An arginine on one helix of the target, phosphohistidine phosphatase from Actinomycetota, sat where CDR1 and CDR3 of a 118-residue nanobody met. The site around it took in neighbouring helices, several loop residues and a phenylalanine on a strand.

Target sequence: MPTLILARHAKAEAPAPGLNDSDRALELIGRKASTRLGQVIAEAGLSPDLALVSPSVRTQQTWKLMSAALPDCDTRFEEELYETHVAGLLEVLNGAGDAETVVVVGHEPTSSAAAAHLAGPGSDKTALQRVAHGLPTGTAAVLEFDCPWSEITSRCGRLTAVLSGRDVEE

Starting nanobody sequence: QGQLVESGGGLVQPGGSLRLSCADAGDVDDFNIMAWYRQAPGKERELVARITFFGYPKYADFVKGRFTISRDNAKSTLYLQMNSLKPEDTAMYYCARRDVLGGRREYWGQGTRVTVSA

Numbering ran sequentially along each chain and followed no antibody scheme. All structures and outcomes came from computational prediction, and none was confirmed by experiment. Each step introduced one or two substitutions into the working design, meaning the best variant up to that point, and was judged against it.

For predicted binding to the target, V100T was beneficial. In CDR3, Val100 had rested against target Ala25 and hydrogen-bonded through its backbone to target Arg31. Threonine kept the Ala25 contact and formed hydrogen bonds with target Arg31 and Gln61. It resembles valine in shape but carries a hydroxyl, which probably suited these polar neighbours. V100T entered the working design.

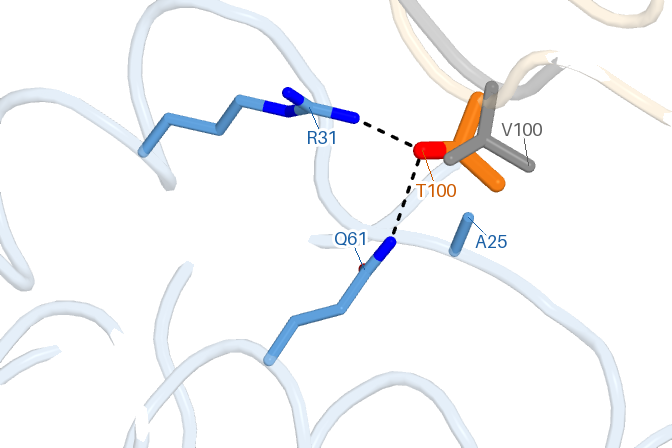
V100T, with the old side chain in gray, the new one in orange and target Ala25, Arg31 and Gln61 in blue. Only one of the repeated predictions is pictured each time, with dashes for its possible hydrogen bonds; the description keeps to bonds found in a majority of the models.

The F54W/T100E variant was assessed next, and its predicted binding was far weaker than that of the working design. Phe54 in CDR2 had lain against target Gln60, Trp63, Lys64 and Phe77, while Thr100 supplied the hydrogen bonds just described. The variant could not be placed reliably on the target. Either larger side chain might have crowded the interface, but their effects could not be separated.

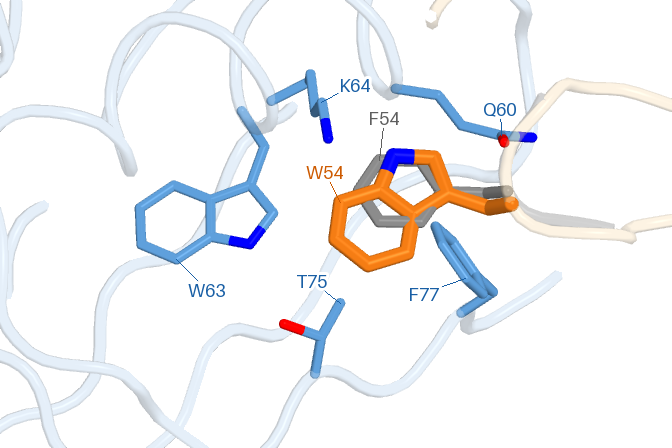
F54W beside target Gln60, Trp63, Lys64 and Phe77.

The outcome of Y56L was no real change in computed binding. Tyr56 in CDR2 had touched target Pro55 and Phe77 and hydrogen-bonded to target Glu79. Leucine kept the nonpolar contacts and reached target Gln60, perhaps offsetting the missing hydrogen bond. The salt bridge from binder Arg104 to target Glu13 also disappeared. The working design kept its tyrosine.

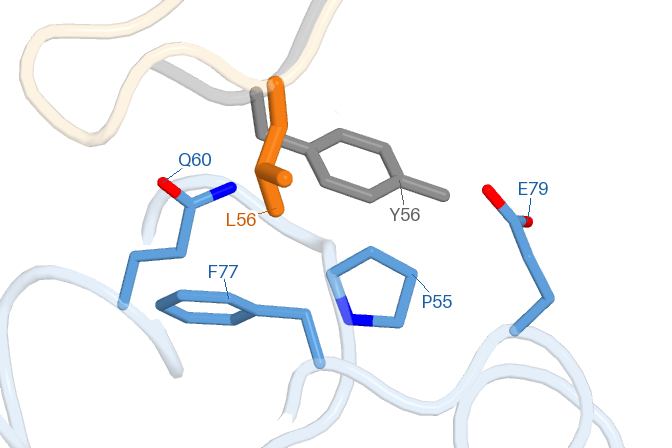
Y56L with target Pro55, Gln60, Phe77 and Glu79.

What Y56Q/R98Y did was sharply reduce predicted binding. Arg98 in CDR3 had formed a salt bridge with target Glu13 and a hydrogen bond to the backbone of target Asp23. The pair removed that positive charge along with the ring at binder position 56. No dependable model of the complex emerged, so the new contacts were unknown, and the pair was dropped.

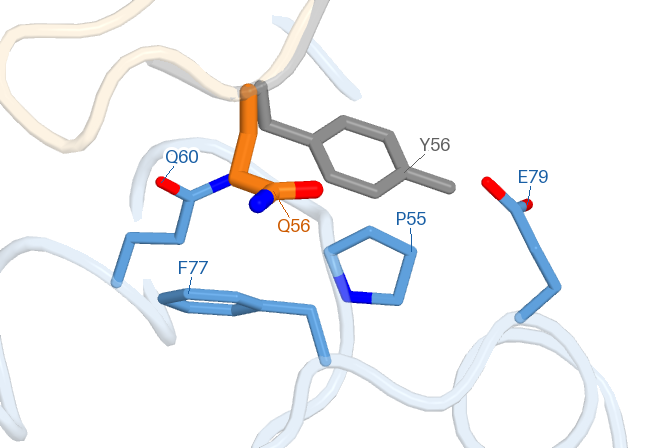
Y56Q near target Pro55, Gln60, Phe77 and Glu79.

D29G, within CDR1, disfavored binding in the prediction. Binder Asp29 had formed a salt bridge with target Arg31, whereas glycine made no lasting contact, and binder Phe54 also lost touch with target Trp63. The missing charge pair was a likely cause, possibly compounded by a more flexible loop. Aspartate stayed.

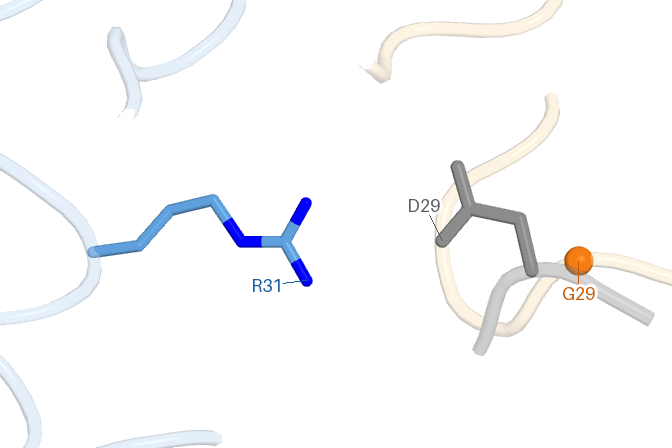
D29G opposite target Arg31.

For modelled binding, I33V was harmful. Isoleucine and valine at this CDR1 position both leaned on target Val57, so the contacts did not explain the difference. Valine is one carbon smaller and may have filled the space less snugly. Ile33 remained in the binder.

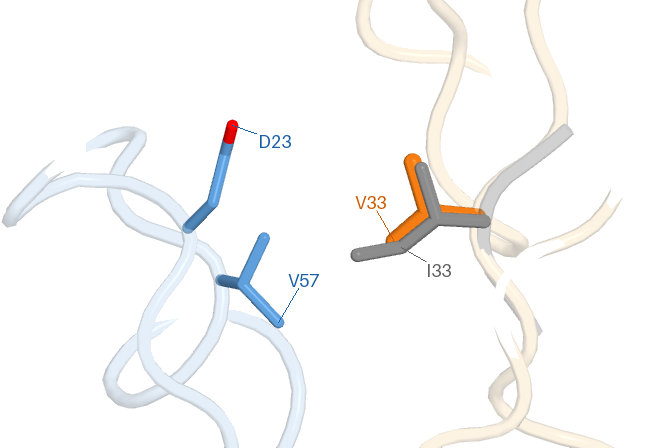
I33V alongside target Asp23 and Val57.

The T52Y variant was predicted to bind far more weakly than the working design. Thr52 in CDR2 had nestled against target Gln60 and hydrogen-bonded to it. With tyrosine, the binder had no trustworthy placement, which suggested that a large ring did not fit where the small threonine had sat. The substitution was discarded.

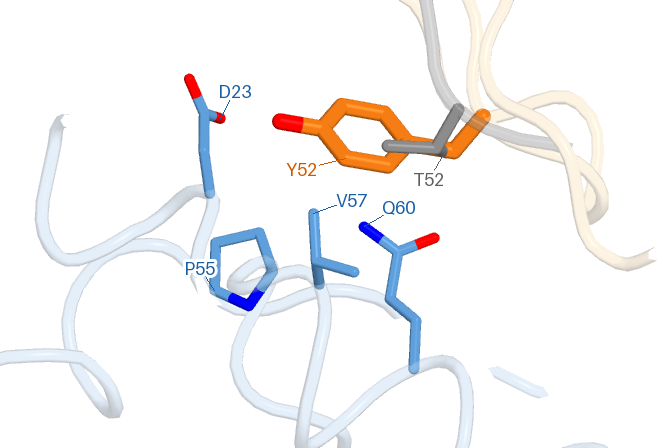
T52Y among target Asp23, Pro55, Val57 and Gln60.

The outcome of F31M was a large gain in predicted binding. The binder's Phe31, in CDR1, had lain among the target's helical residues Arg31, Gln61, Lys64 and Leu65. Methionine preserved those contacts and added a hydrogen bond from its backbone to target Gln61. Its flexible, nonpolar chain plausibly let the loop settle in a way that the rigid ring had prevented. F31M joined V100T in the working design.

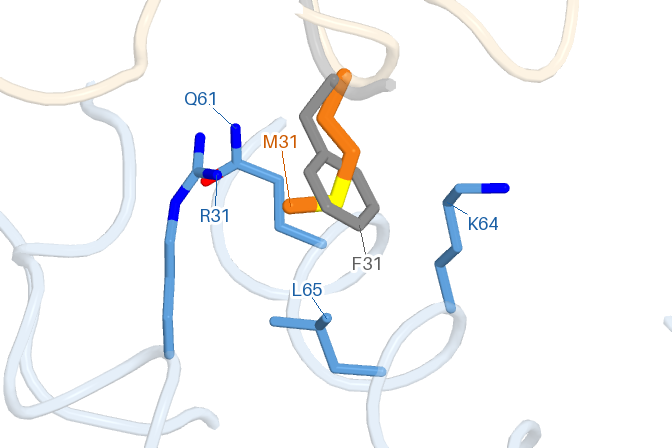
F31M in the binder, with target Arg31, Gln61, Lys64 and Leu65.

What F53N/K58T did was greatly reduce computed binding. In CDR2, Phe53 had covered target Gln60, Gln61 and Lys64, and Lys58 had hydrogen-bonded to target Ser22. Asparagine offered only a hydrogen bond to Lys64, and threonine found no stable partner. Other contacts shifted too, with binder Phe54 trading target Gln60 for Thr75. Losing the ring's broad coverage may have been costly, although this step did not isolate it. Neither substitution was kept.

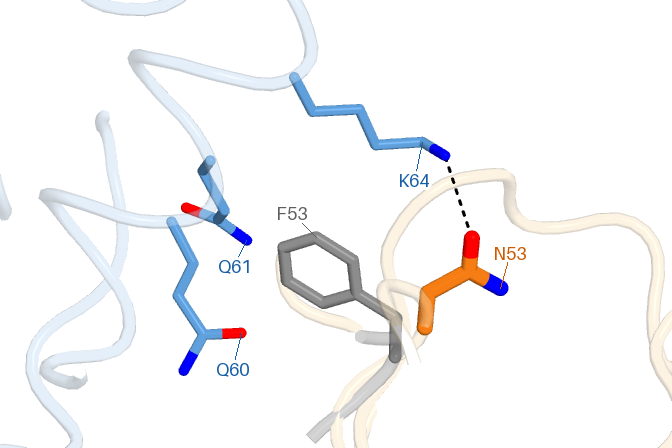
F53N facing target Gln60, Gln61 and Lys64.

K58Q, within CDR2, had a neutral influence on predicted binding. Glutamine only grazed target Ser22, to which lysine had hydrogen-bonded. Binder Arg98 also lost its close fit against target Asp23, and binder Arg104 its salt bridge with target Glu13. These interactions therefore seemed to contribute little here, and the working design went unchanged.

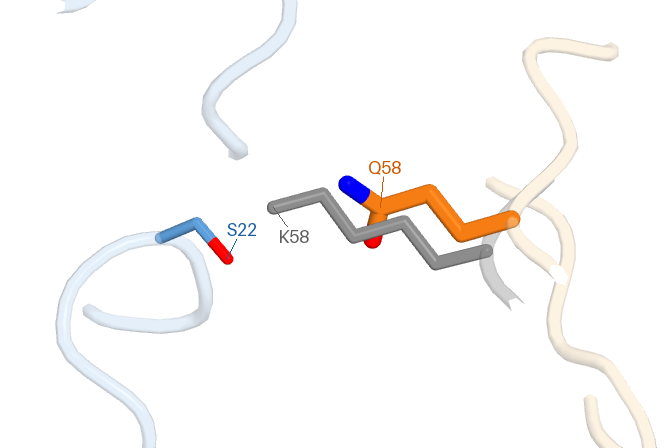
K58Q next to target Ser22.

For expected binding, Y56W was inconsequential. Tryptophan lay against target Pro55, Phe77 and Glu79 without tyrosine's hydrogen bond to Glu79, and binder Arg98 again eased away from target Asp23. The position apparently had room for a larger ring but drew no net benefit from it, so tyrosine was retained.

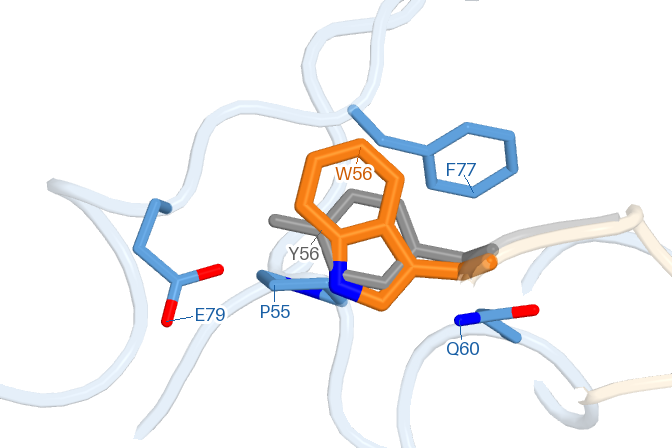
Y56W beside target Pro55, Gln60, Phe77 and Glu79.

When the M31Y variant was assessed, its modelled binding was far weaker than that of the working design. Tyrosine still reached target Arg31, Lys64 and Leu65 but lost methionine's contact and backbone hydrogen bond with target Gln61. Binder Arg98 also fitted less closely against target Asp23. Both aromatic residues tried at binder position 31 lacked that backbone bond, supporting the idea that a ring hindered the loop's fit. Methionine stayed.

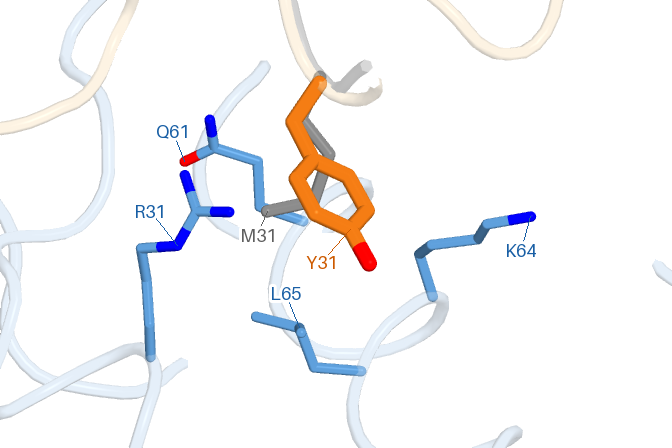
M31Y in the binder, near target Arg31, Gln61, Lys64 and Leu65.

The outcome of R98K was no appreciable change in predicted binding. In the working design at this point, Arg98 touched target Asp23 and hydrogen-bonded to its backbone. Lysine held no persistent contact, which implied that these interactions were dispensable. Because both residues are positive, the importance of the charge remained open. R98K was not carried forward.

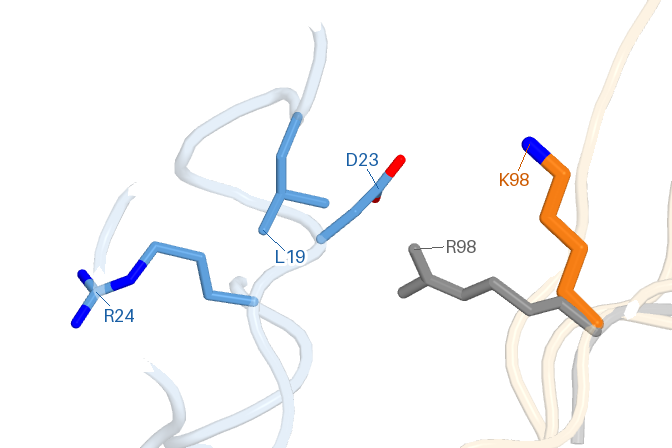
R98K with target Leu19, Asp23 and Arg24.

What R50N/F53S did was cut predicted binding severely. Arg50 in CDR2 had formed a salt bridge with target Asp23, which asparagine scarcely reached. Serine merely brushed target Lys64, giving up the phenylalanine's hold on that helix. A new salt bridge from binder Lys58 to Asp23 evidently did not compensate. Either substitution could have driven the loss, and both were set aside.

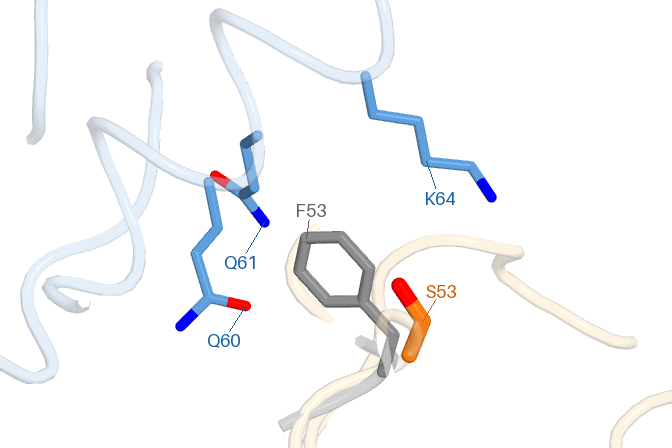
F53S opposite target Gln60, Gln61 and Lys64.

T52N, within CDR2, strongly disfavored computed binding. Like threonine, asparagine touched target Gln60 and hydrogen-bonded to it, so the local contacts offered no explanation. Farther away, binder Lys58 lost its hydrogen bond to target Ser22, binder Arg104 lost its salt bridge to target Glu13, and binder Arg98 exchanged its bond to the backbone of target Asp23 for a salt bridge. Taken with T52Y, the result suggested a need for threonine's compact shape, and Thr52 was kept.

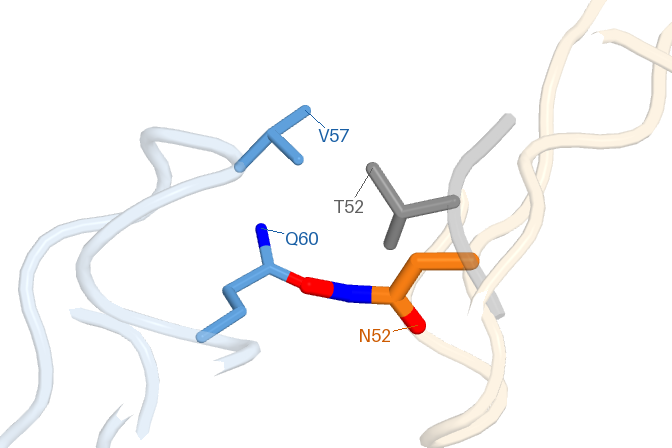
T52N alongside target Val57 and Gln60.

For predicted binding, F54M/R104Y was beneficial. Methionine maintained the phenylalanine's contacts with target Gln60, Trp63, Lys64 and Phe77. In CDR3, Arg104 had touched target Glu13 and Leu19 and formed a salt bridge with the former. Tyrosine touched both, hydrogen-bonded to Glu13, and also lay against target Ala25 and bonded to its backbone. Nearby, binder Leu101 reached target Leu28, binder Thr100 added a backbone bond to target Arg31, and binder Arg98 switched to a salt bridge with target Asp23, while binder Lys58 lost its bond to target Ser22. A better-seated CDR3 was a plausible reason, but neither substitution could be credited alone. Both entered the working design.

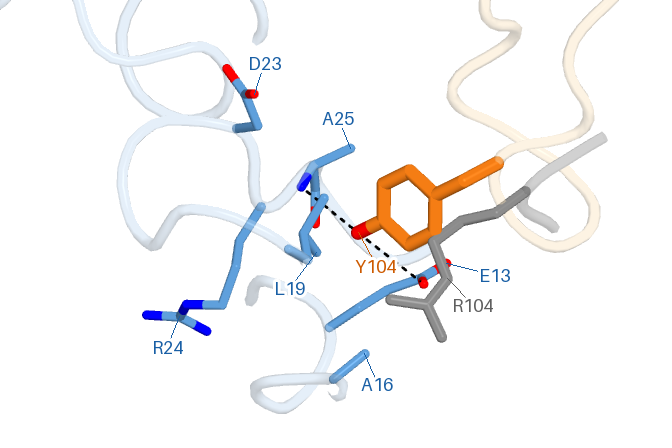
R104Y among target Glu13, Leu19, Asp23 and Ala25.

The Y56M variant was expected to bind more weakly than the working design. Methionine retained target Pro55 and Phe77 and picked up target Gln60, but gave up tyrosine's contact and hydrogen bond with target Glu79. Leucine had made much the same trade without penalty in an earlier working design, so the lost bond alone did not explain the result. Methionine's greater flexibility or the intervening substitutions might have mattered. Y56M was rejected.

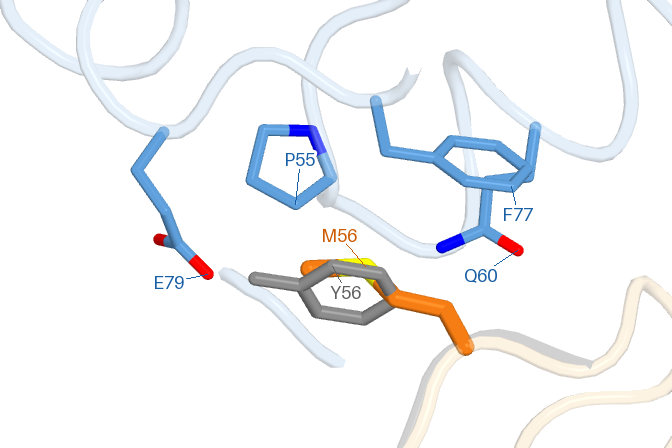
Y56M near target Pro55, Gln60, Phe77 and Glu79.

The best design overall carried F31M/F54M/V100T/R104Y. Its predicted binding was far stronger than that of the starting nanobody, and its interface was modelled with confidence.

Final sequence: QGQLVESGGGLVQPGGSLRLSCADAGDVDDMNIMAWYRQAPGKERELVARITFMGYPKYADFVKGRFTISRDNAKSTLYLQMNSLKPEDTAMYYCARRDTLGGYREYWGQGTRVTVSA

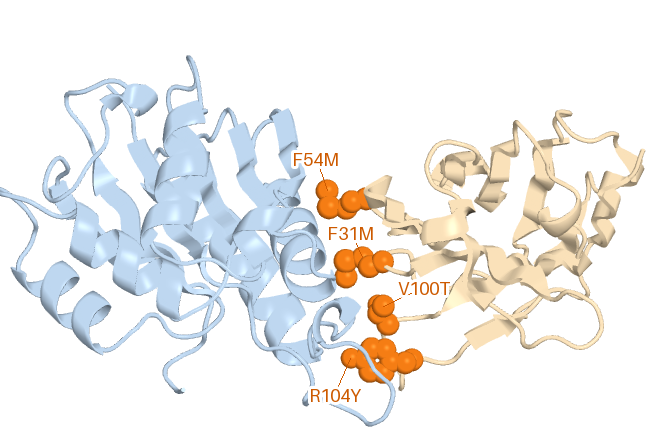
The whole final complex, with the target in pale blue, the binder in pale orange and the F31M/F54M/V100T/R104Y side chains as orange spheres.

The predictions favored a binder that covered the target helix from Val57 to Leu65 with closely fitting, mostly nonpolar side chains. On the binder, that meant flexible methionine at 31, isoleucine at 33 and compact, hydrogen-bonding threonine at 52, together with phenylalanine at 53 and methionine or phenylalanine at 54. Around this core they favored polar partners, with binder Asp29 facing target Arg31 and binder Thr100 bonding to target Arg31 and Gln61. Binder Arg50 at target Asp23 and binder Tyr104 along target Glu13, Leu19 and Ala25 completed the preferred interface, although binder positions 50, 53, 54 and 104 were only ever changed in pairs.

Binder position 56 accepted tyrosine, tryptophan or leucine against target Pro55 and Phe77, while 58 tolerated glutamine and 98 tolerated lysine. The predictions argued against aromatic rings at 31, tyrosine or asparagine at 52, glycine at 29, valine at 33 and methionine at 56. They also disfavored the pairs that replaced binder Phe53 with a small polar residue, as well as F54W/T100E and Y56Q/R98Y.